Q: The target is small ribosomal subunit protein bS16 from Candidatus Woesebacteria: MIKIRLSRLGKRNKPFYRIVAIDESKKREGEPREVLGFWNPVKKEFKINQEKLEDWLKKGAVLNQSVKNLLGK

The starting nanobody, numbered sequentially, is: QVQLQESGGGSVQAGGSLRLSCVASGSISSIYLEDWYRQAPGKQRELVAGILSSGITGYGDFVKGRFTISRDNAKNTVYLQMDSLKPEDTAVYYCAALVDRGYNKYPYYWGHGTQVTVSS

The predicted pose of the binder on its target:
């Protein structure tokens, strides 16, 4: 199952996240299938490549809870 | 279903300003994200700006502070204020919305687009 989730980068006191599509059912790969954007909670900035996000969602990818929380309810 | 209708496009001289509007109707309480995209002839569609339901905004790299996205929740309207327009901003501008439909379904809805033409 492909999930859309946040992947943490940055330092402990400067969190920064990539928004990624990743196959959580095949743990042996470990790396995301694609990077879709970022979320910077320190600066309150985001960017999402909507074309790529839309494509993954049409293929049946599911937003994980942290992404749902970022987007809204 | 969500319907999006853009307006406010037109022709303007370089250095001028326009304000685009996107009115949303239908099941609007389930909108996660509203965006503006643009597409010039022969080019791929590119992100201009987005706004989350929380009010947090994001911009494409080329914007560099010239455009501002905002939302009036009372009117279900998202605006794109475009200042310091350049001829390279000439494109069709589209409003789009990502919606939570439930059952792990998240469709995008797109408006029809509004033409912006910037002449030198």
């Amino acid at each position: 199952m492909i999930k859309i989730r946040l992947s943490r980068l940055g330092k402990r006191n400067k969190p920064f996240y990539r928004i990624v599509a990743i196959d959580e059912s095949k743990k042996r790969e470990g790396e995301p299938r694609e990077v879709l954007g970022f979320w910077n909670p320190v600066k309150k900035e985001f960017k999402i490549n909507q074309e790529k996000l839309e494509d993954w969602l049409k293929k049946g990818a599911v937003l994980n809870q942290s992404v749902k929380n970022l987007l809204g309810k | 279903q969500v319907q999006l209708q853009e307006s406010g496009g037109g022709s303007v001289q370089a250095g001028g300003s326009l304000r685009l509007s996107c009115v949303a109707s239908g099941s609007i309480s389930s909108i996660y994200l509203e965006d503006w995209y643009r597409q010039a002839p022969g080019k791929q569609r590119e992100l201009v700006a987005g706004i989350l339901s929380s009010g947090i905004t994001g911009y494409g790299d080329f914007v560099k502070g010239r455009f501002t996205i905002s939302r009036d929740n009372a009117k279900n309207t998202v605006y794109l204020q475009m200042d310091s327009l350049k001829p390279e901003d000439t494109a069709v501008y589209y409003c789009a919305a990502l919606v939570d439909r439930g059952y792990n379904k998240y469709p995008y809805y797109w408006g029809h687009g509004t033409q912006v033409t910037v002449s030198s």

A: All structures and binding outcomes here are computed predictions, not measurements.

Q: How does predicted binding shift, if at all, with the nanobody mutation N104→T?

A: It shifts sharply downward. N104, in CDR3, rests against the target's V62, and the mutant has no reliable pose. Threonine is also small and polar, but its branching near the backbone may not suit this loop.

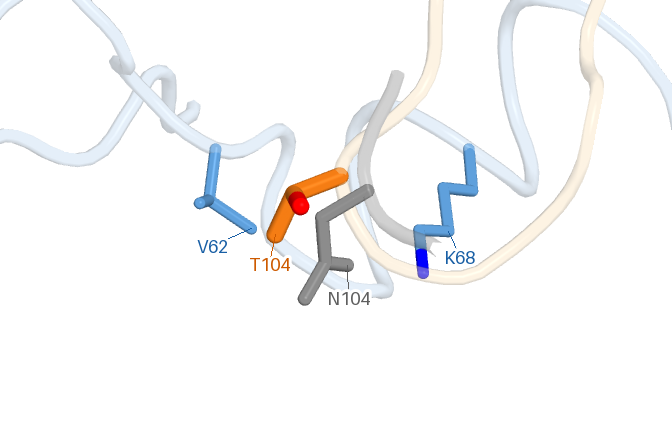
N104→T overlaid on the earlier pose, with the old side chain gray, the new one orange, and target residues V62 and K68 blue. These views use one predicted model apiece and draw its polar contacts as dashes; only those that persist from model to model count as bonds in the text.

Q: What is the net predicted effect of N104→Y?

A: A large loss, again without a dependable pose. A ring could in principle cover the target's V62, but two such different replacements faring badly suggests a need for asparagine's particular shape or hydrogen bonding.

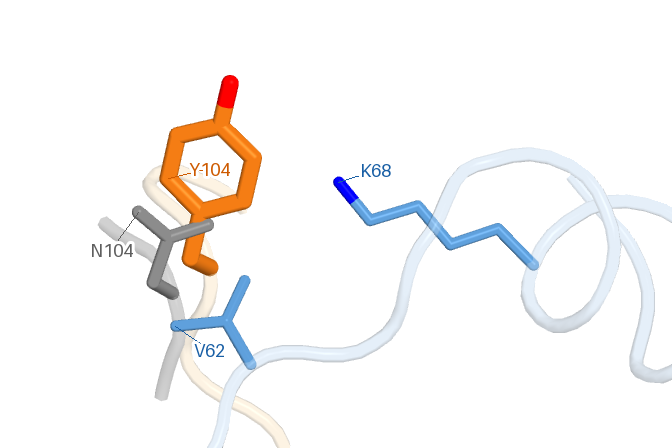
N104→Y overlaid on the earlier pose, near target V62 and K68.

Q: Do L52→R, T57→S and N104→D together reduce predicted affinity?

A: Yes, greatly, and the model cannot place the binder with confidence. In CDR2, L52 lies against the target's F46, L70 and L71, while T57 only grazes the target. Arginine on that hydrophobic patch is a plausible cause, but N104 changes too.

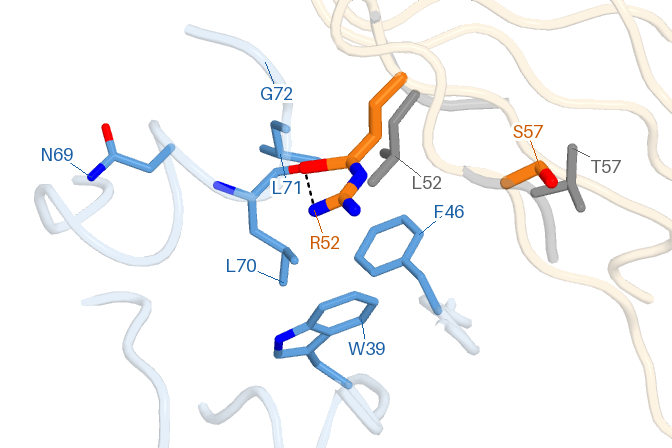
L52→R and T57→S, with target W39, F46, L70 and L71.

Q: Would Y106→R make modelled binding worse or better?

A: Much worse, with no convincing pose. This CDR3 tyrosine covers the target's L57 and L63. Arginine probably replaces that broad ring poorly and brings a charge to two leucines.

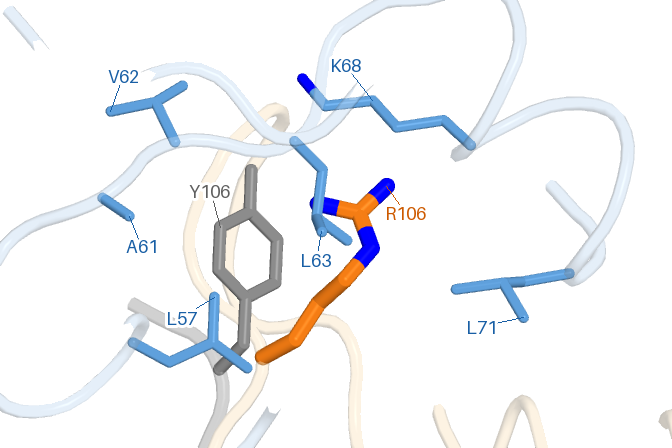
Y106→R overlaid on the earlier pose, near target L57, L63 and K68.

Q: How does predicted binding shift with G58→M?

A: Downward, and the pose becomes uncertain. G58, in CDR2, just brushes the target's F46. There may be no room for a long side chain, though so faint a contact settles little.

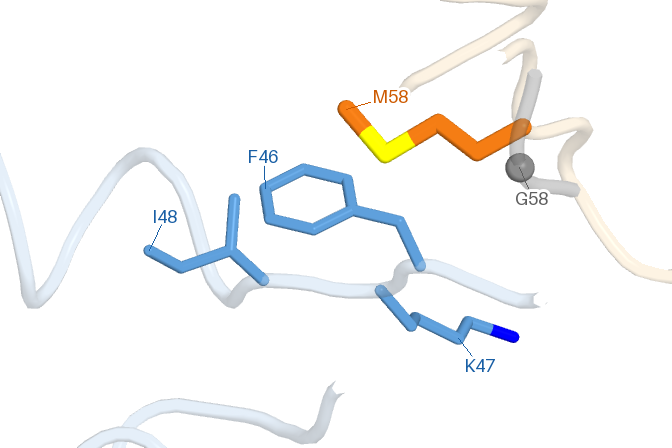
G58→M, with target F46, K47 and I48.

Q: What is the net predicted effect of I56→F?

A: A large loss, leaving no trustworthy pose. I56, in CDR2, nestles against the target's W39 and F46. Phenylalanine is hydrophobic too, so the likely problem is fitting a wider, rigid ring.

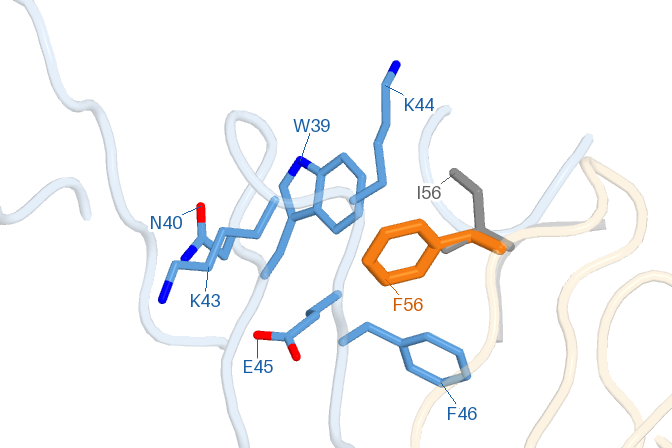
I56→F overlaid on the earlier pose, near target W39, K44 and F46.

Q: Do L33→F, I51→L and Y108→K reduce predicted affinity?

A: Yes, severely, and no clear pose emerges. In the lead, CDR1's L33 meets the target's F46 and Q50, CDR2's I51 skims F46, and CDR3's Y108 lies on Q50 and E54. Crowding at 33 or losing the ring at 108 could each contribute.

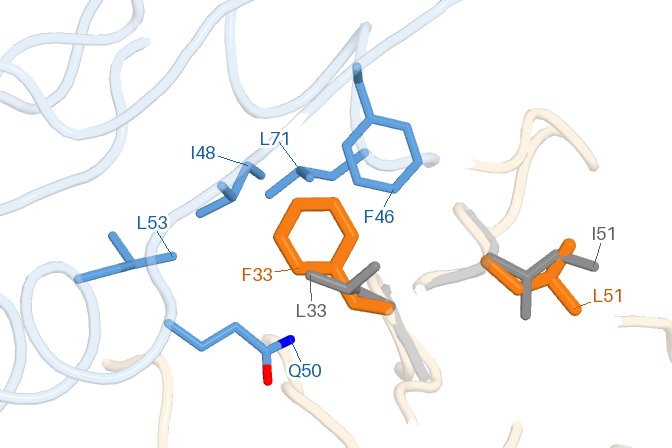
L33→F and I51→L overlaid on the earlier pose, near target F46, Q50 and L71.

Q: Would S54→G make modelled binding worse or better?

A: Better, and this mutant becomes the current lead. S54, in CDR2, has no lasting contact, whereas G54 hydrogen-bonds backbone to backbone with the target's G72. The binder's S53 and G55 gain similar bonds to the target's L71 and K73. Target K73 also picks up the binder's L52 while losing its Y32. Glycine's flexibility probably lets the loop line up along the end of the target chain.

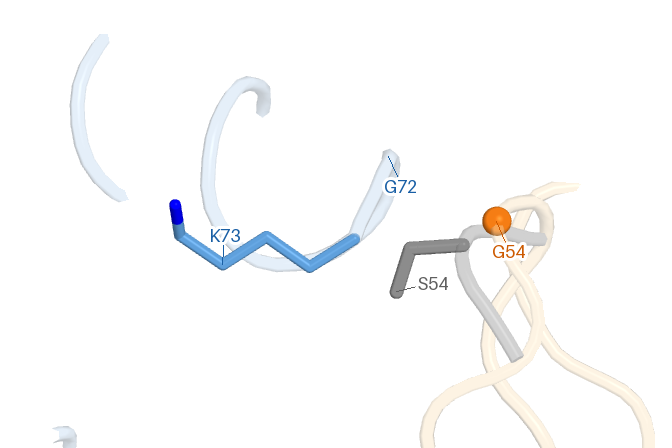
S54→G, with target G72 and K73.

Q: With G54 carried forward, how does predicted binding shift with S53→G, I56→L and Y108→R?

A: Steeply downward, with no settled pose. In the lead, S53 hydrogen-bonds to the target's L71, I56 contacts its W39, F46 and K73, and Y108 covers its Q50, L53 and E54. A looser CDR2, reshaped packing or the lost ring could be responsible.

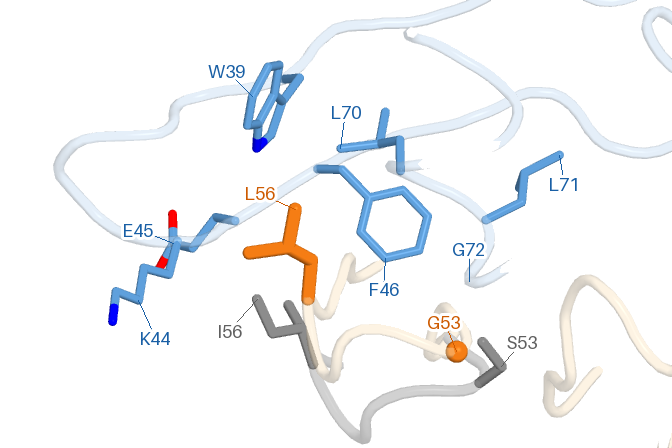
I56→L and S53→G, with target W39, F46, L71 and G72.

Q: What is the net predicted effect of Y108→N?

A: A large loss, and the binder's placement is unresolved. Asparagine is probably too short to span the target's helix at Q50, L53 and E54 as tyrosine does. Here the change at 108 is costly by itself.

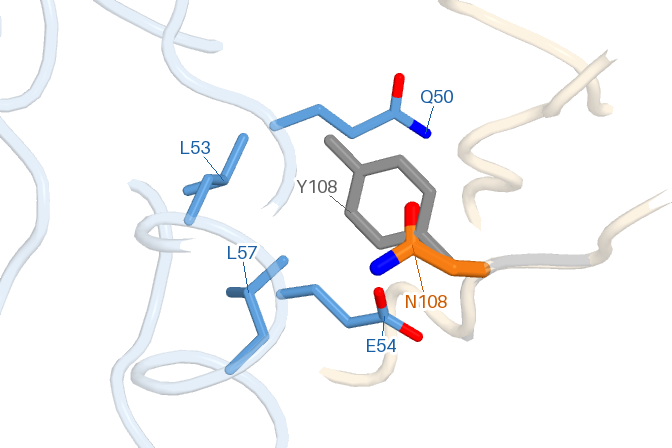
Y108→N overlaid on the earlier pose, near target Q50, L53 and E54.

Q: Do G54→Y, Y106→L and Y108→W reduce predicted affinity?

A: Yes, and the binder docks differently. Position 54 leaves the target's G72 to touch K43 and hydrogen-bond to E45. Position 106 trades the target's L57, V62, L63 and K68 for K47, I48 and N49, and 108 leaves its helix for E34 and V35. These new contacts apparently cannot make up for the old ones.

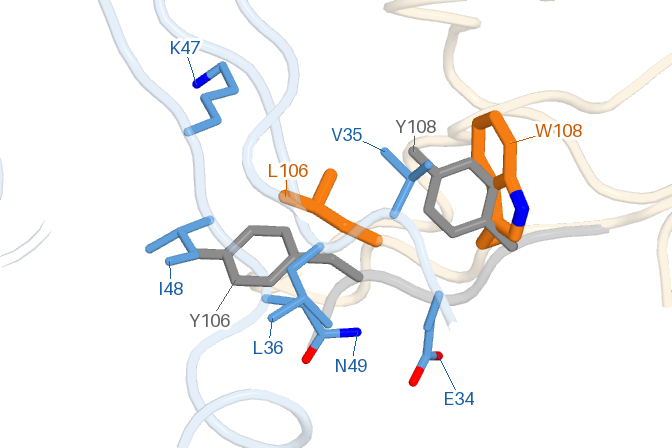
Y106→L and Y108→W, with the old binder overlaid on the new pose, near target E34, V35, K47, I48 and N49.

Q: Would G50→A, N104→M and Y108→R make modelled binding worse or better?

A: Far worse, without a credible pose. G50, in CDR2, hardly reaches the target's F46. The other mutations replace the residues facing the target's V62 and its Q50 helix. Both positions are sensitive when changed alone, so the alanine's role is unknown.

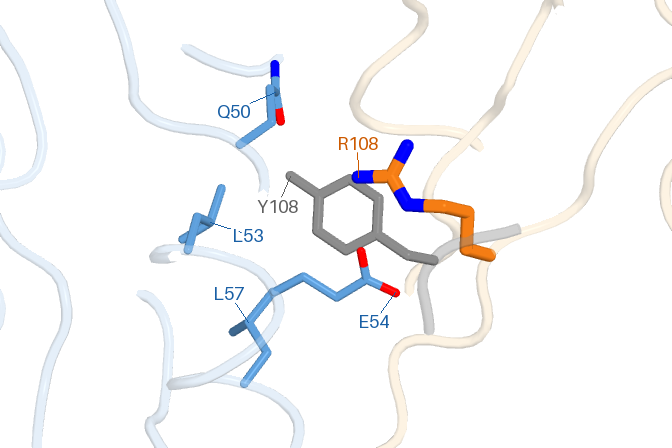
Y108→R, with target Q50, L53, E54 and L57.

Q: How does predicted binding shift with Y32→S, S53→Y and N104→D?

A: It drops a long way, and the pose is undetermined. In the lead, CDR1's Y32 leans on the target's L63 and L71, S53 bonds to its L71, and N104 touches its V62. Position 104 is again a suspect, but the three effects cannot be separated.

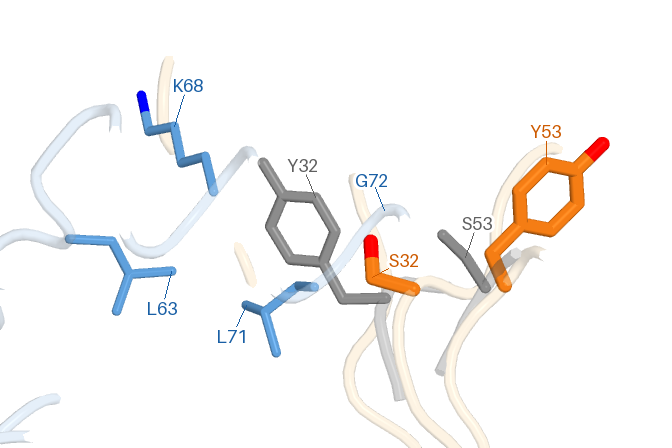
Y32→S and S53→Y overlaid on the earlier pose, near target L63, L71 and G72.

Q: What is the net predicted effect of Y32→S, S53→R and P107→K?

A: A gain, making this the current lead. S32 keeps the target's L71 but gives up L63. R53 loses serine's side-chain bond to target L71, keeps the backbone one, and now lies against G72. Position 107, in CDR3, has no stable contact before or after.

Elsewhere, the binder's L98 reaches the target's L71, and framework residues Y37 and R45 gain hydrogen bonds to the target's I48 backbone and Q50, respectively. The binder may be settling more snugly, though no single mutation can take the credit. Y32→S is evidently tolerable here, which points toward S53→Y or N104→D in the previous mutant.

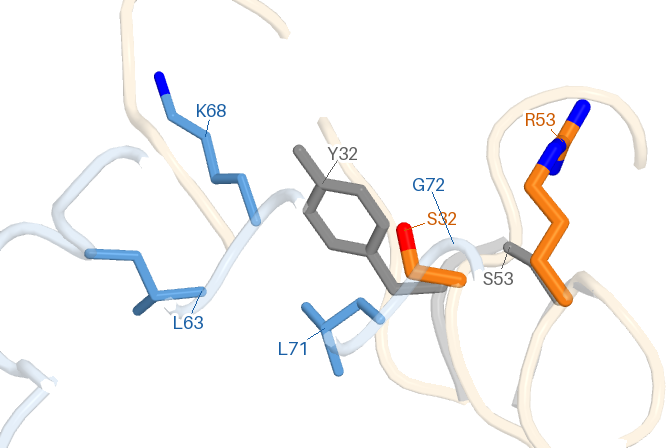
S53→R and Y32→S, with target L63, L71 and G72.

Q: With those three carried forward, does L52→W reduce predicted affinity?

A: Yes, drastically, and no firm pose remains. L52 sits among the target's F46, L70, L71 and K73. Tryptophan is probably too bulky there and may disturb the neighboring backbone bonds.

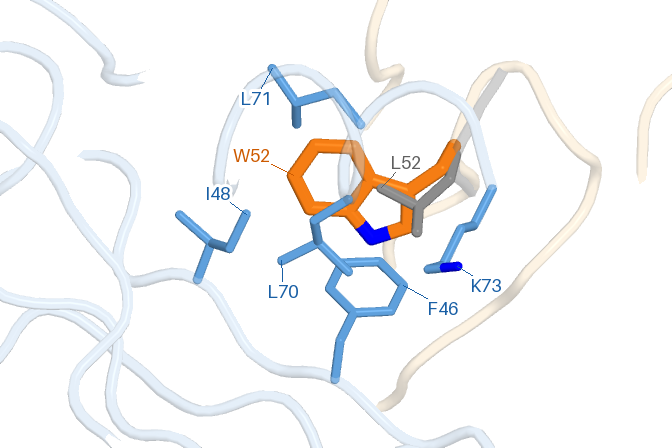
L52→W overlaid on the earlier pose, near target F46, L70, L71 and K73.

Q: Would L52→Y, G54→I and T57→K make modelled binding worse or better?

A: Much worse, with the docking left in doubt. Tyrosine may crowd L52's niche, and isoleucine may restrict the backbone through which G54 bonds to the target's G72 and K73. T57 has only glancing contact with the target's K44 and F46. None of the three is tested alone.

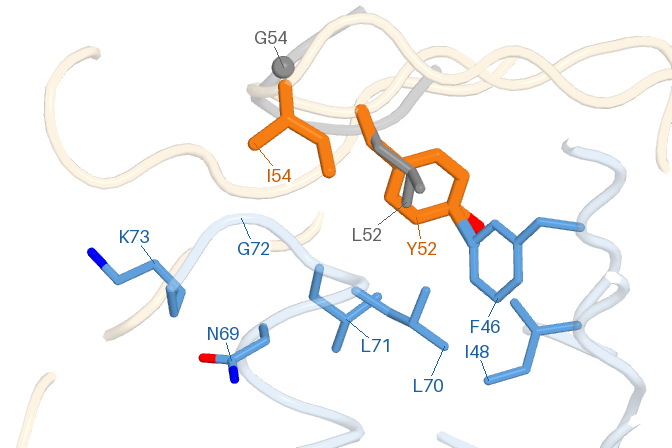
L52→Y and G54→I, with target F46, L70, L71, G72 and K73.

Q: Which design is best overall?

A: The one combining Y32→S, S53→R, S54→G and P107→K: QVQLQESGGGSVQAGGSLRLSCVASGSISSISLEDWYRQAPGKQRELVAGILRGGITGYGDFVKGRFTISRDNAKNTVYLQMDSLKPEDTAVYYCAALVDRGYNKYKYYWGHGTQVTVSS

It is predicted to bind far better than the starting nanobody, although its modelled interface is only moderately confident.

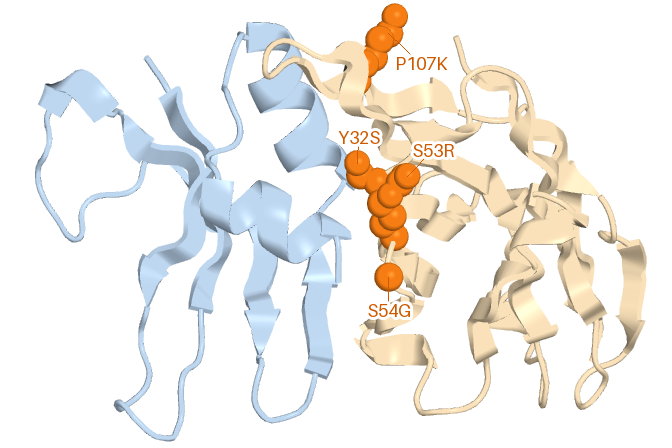
The final complex, with the target pale blue, the binder pale orange, and side chains that differ from the start as orange spheres.

Q: What does this target want from a binder?

A: The predictions favor medium-sized aliphatic side chains, the binder's L52 and I56, on the hydrophobic surface formed by target W39, F46, L70 and L71. They also favor glycine at 54, with binder residues 53 to 56 bonding backbone to backbone along target L71 to K73.

In CDR3, they favor asparagine at 104, which touches target V62 and, in the final model, hydrogen-bonds to K68. Tyrosines suit 106, over target L57 and L63, and 108, over target Q50, L53 and E54. The framework adds hydrogen bonds from Y37 and R45 to target Q50 and a salt bridge from D61 to target K47, though no mutant tests these.

The predictions argue against large rings at 52 or 56, methionine at 58, replacing N104, and trading either of those CDR3 tyrosines for a small polar or charged residue.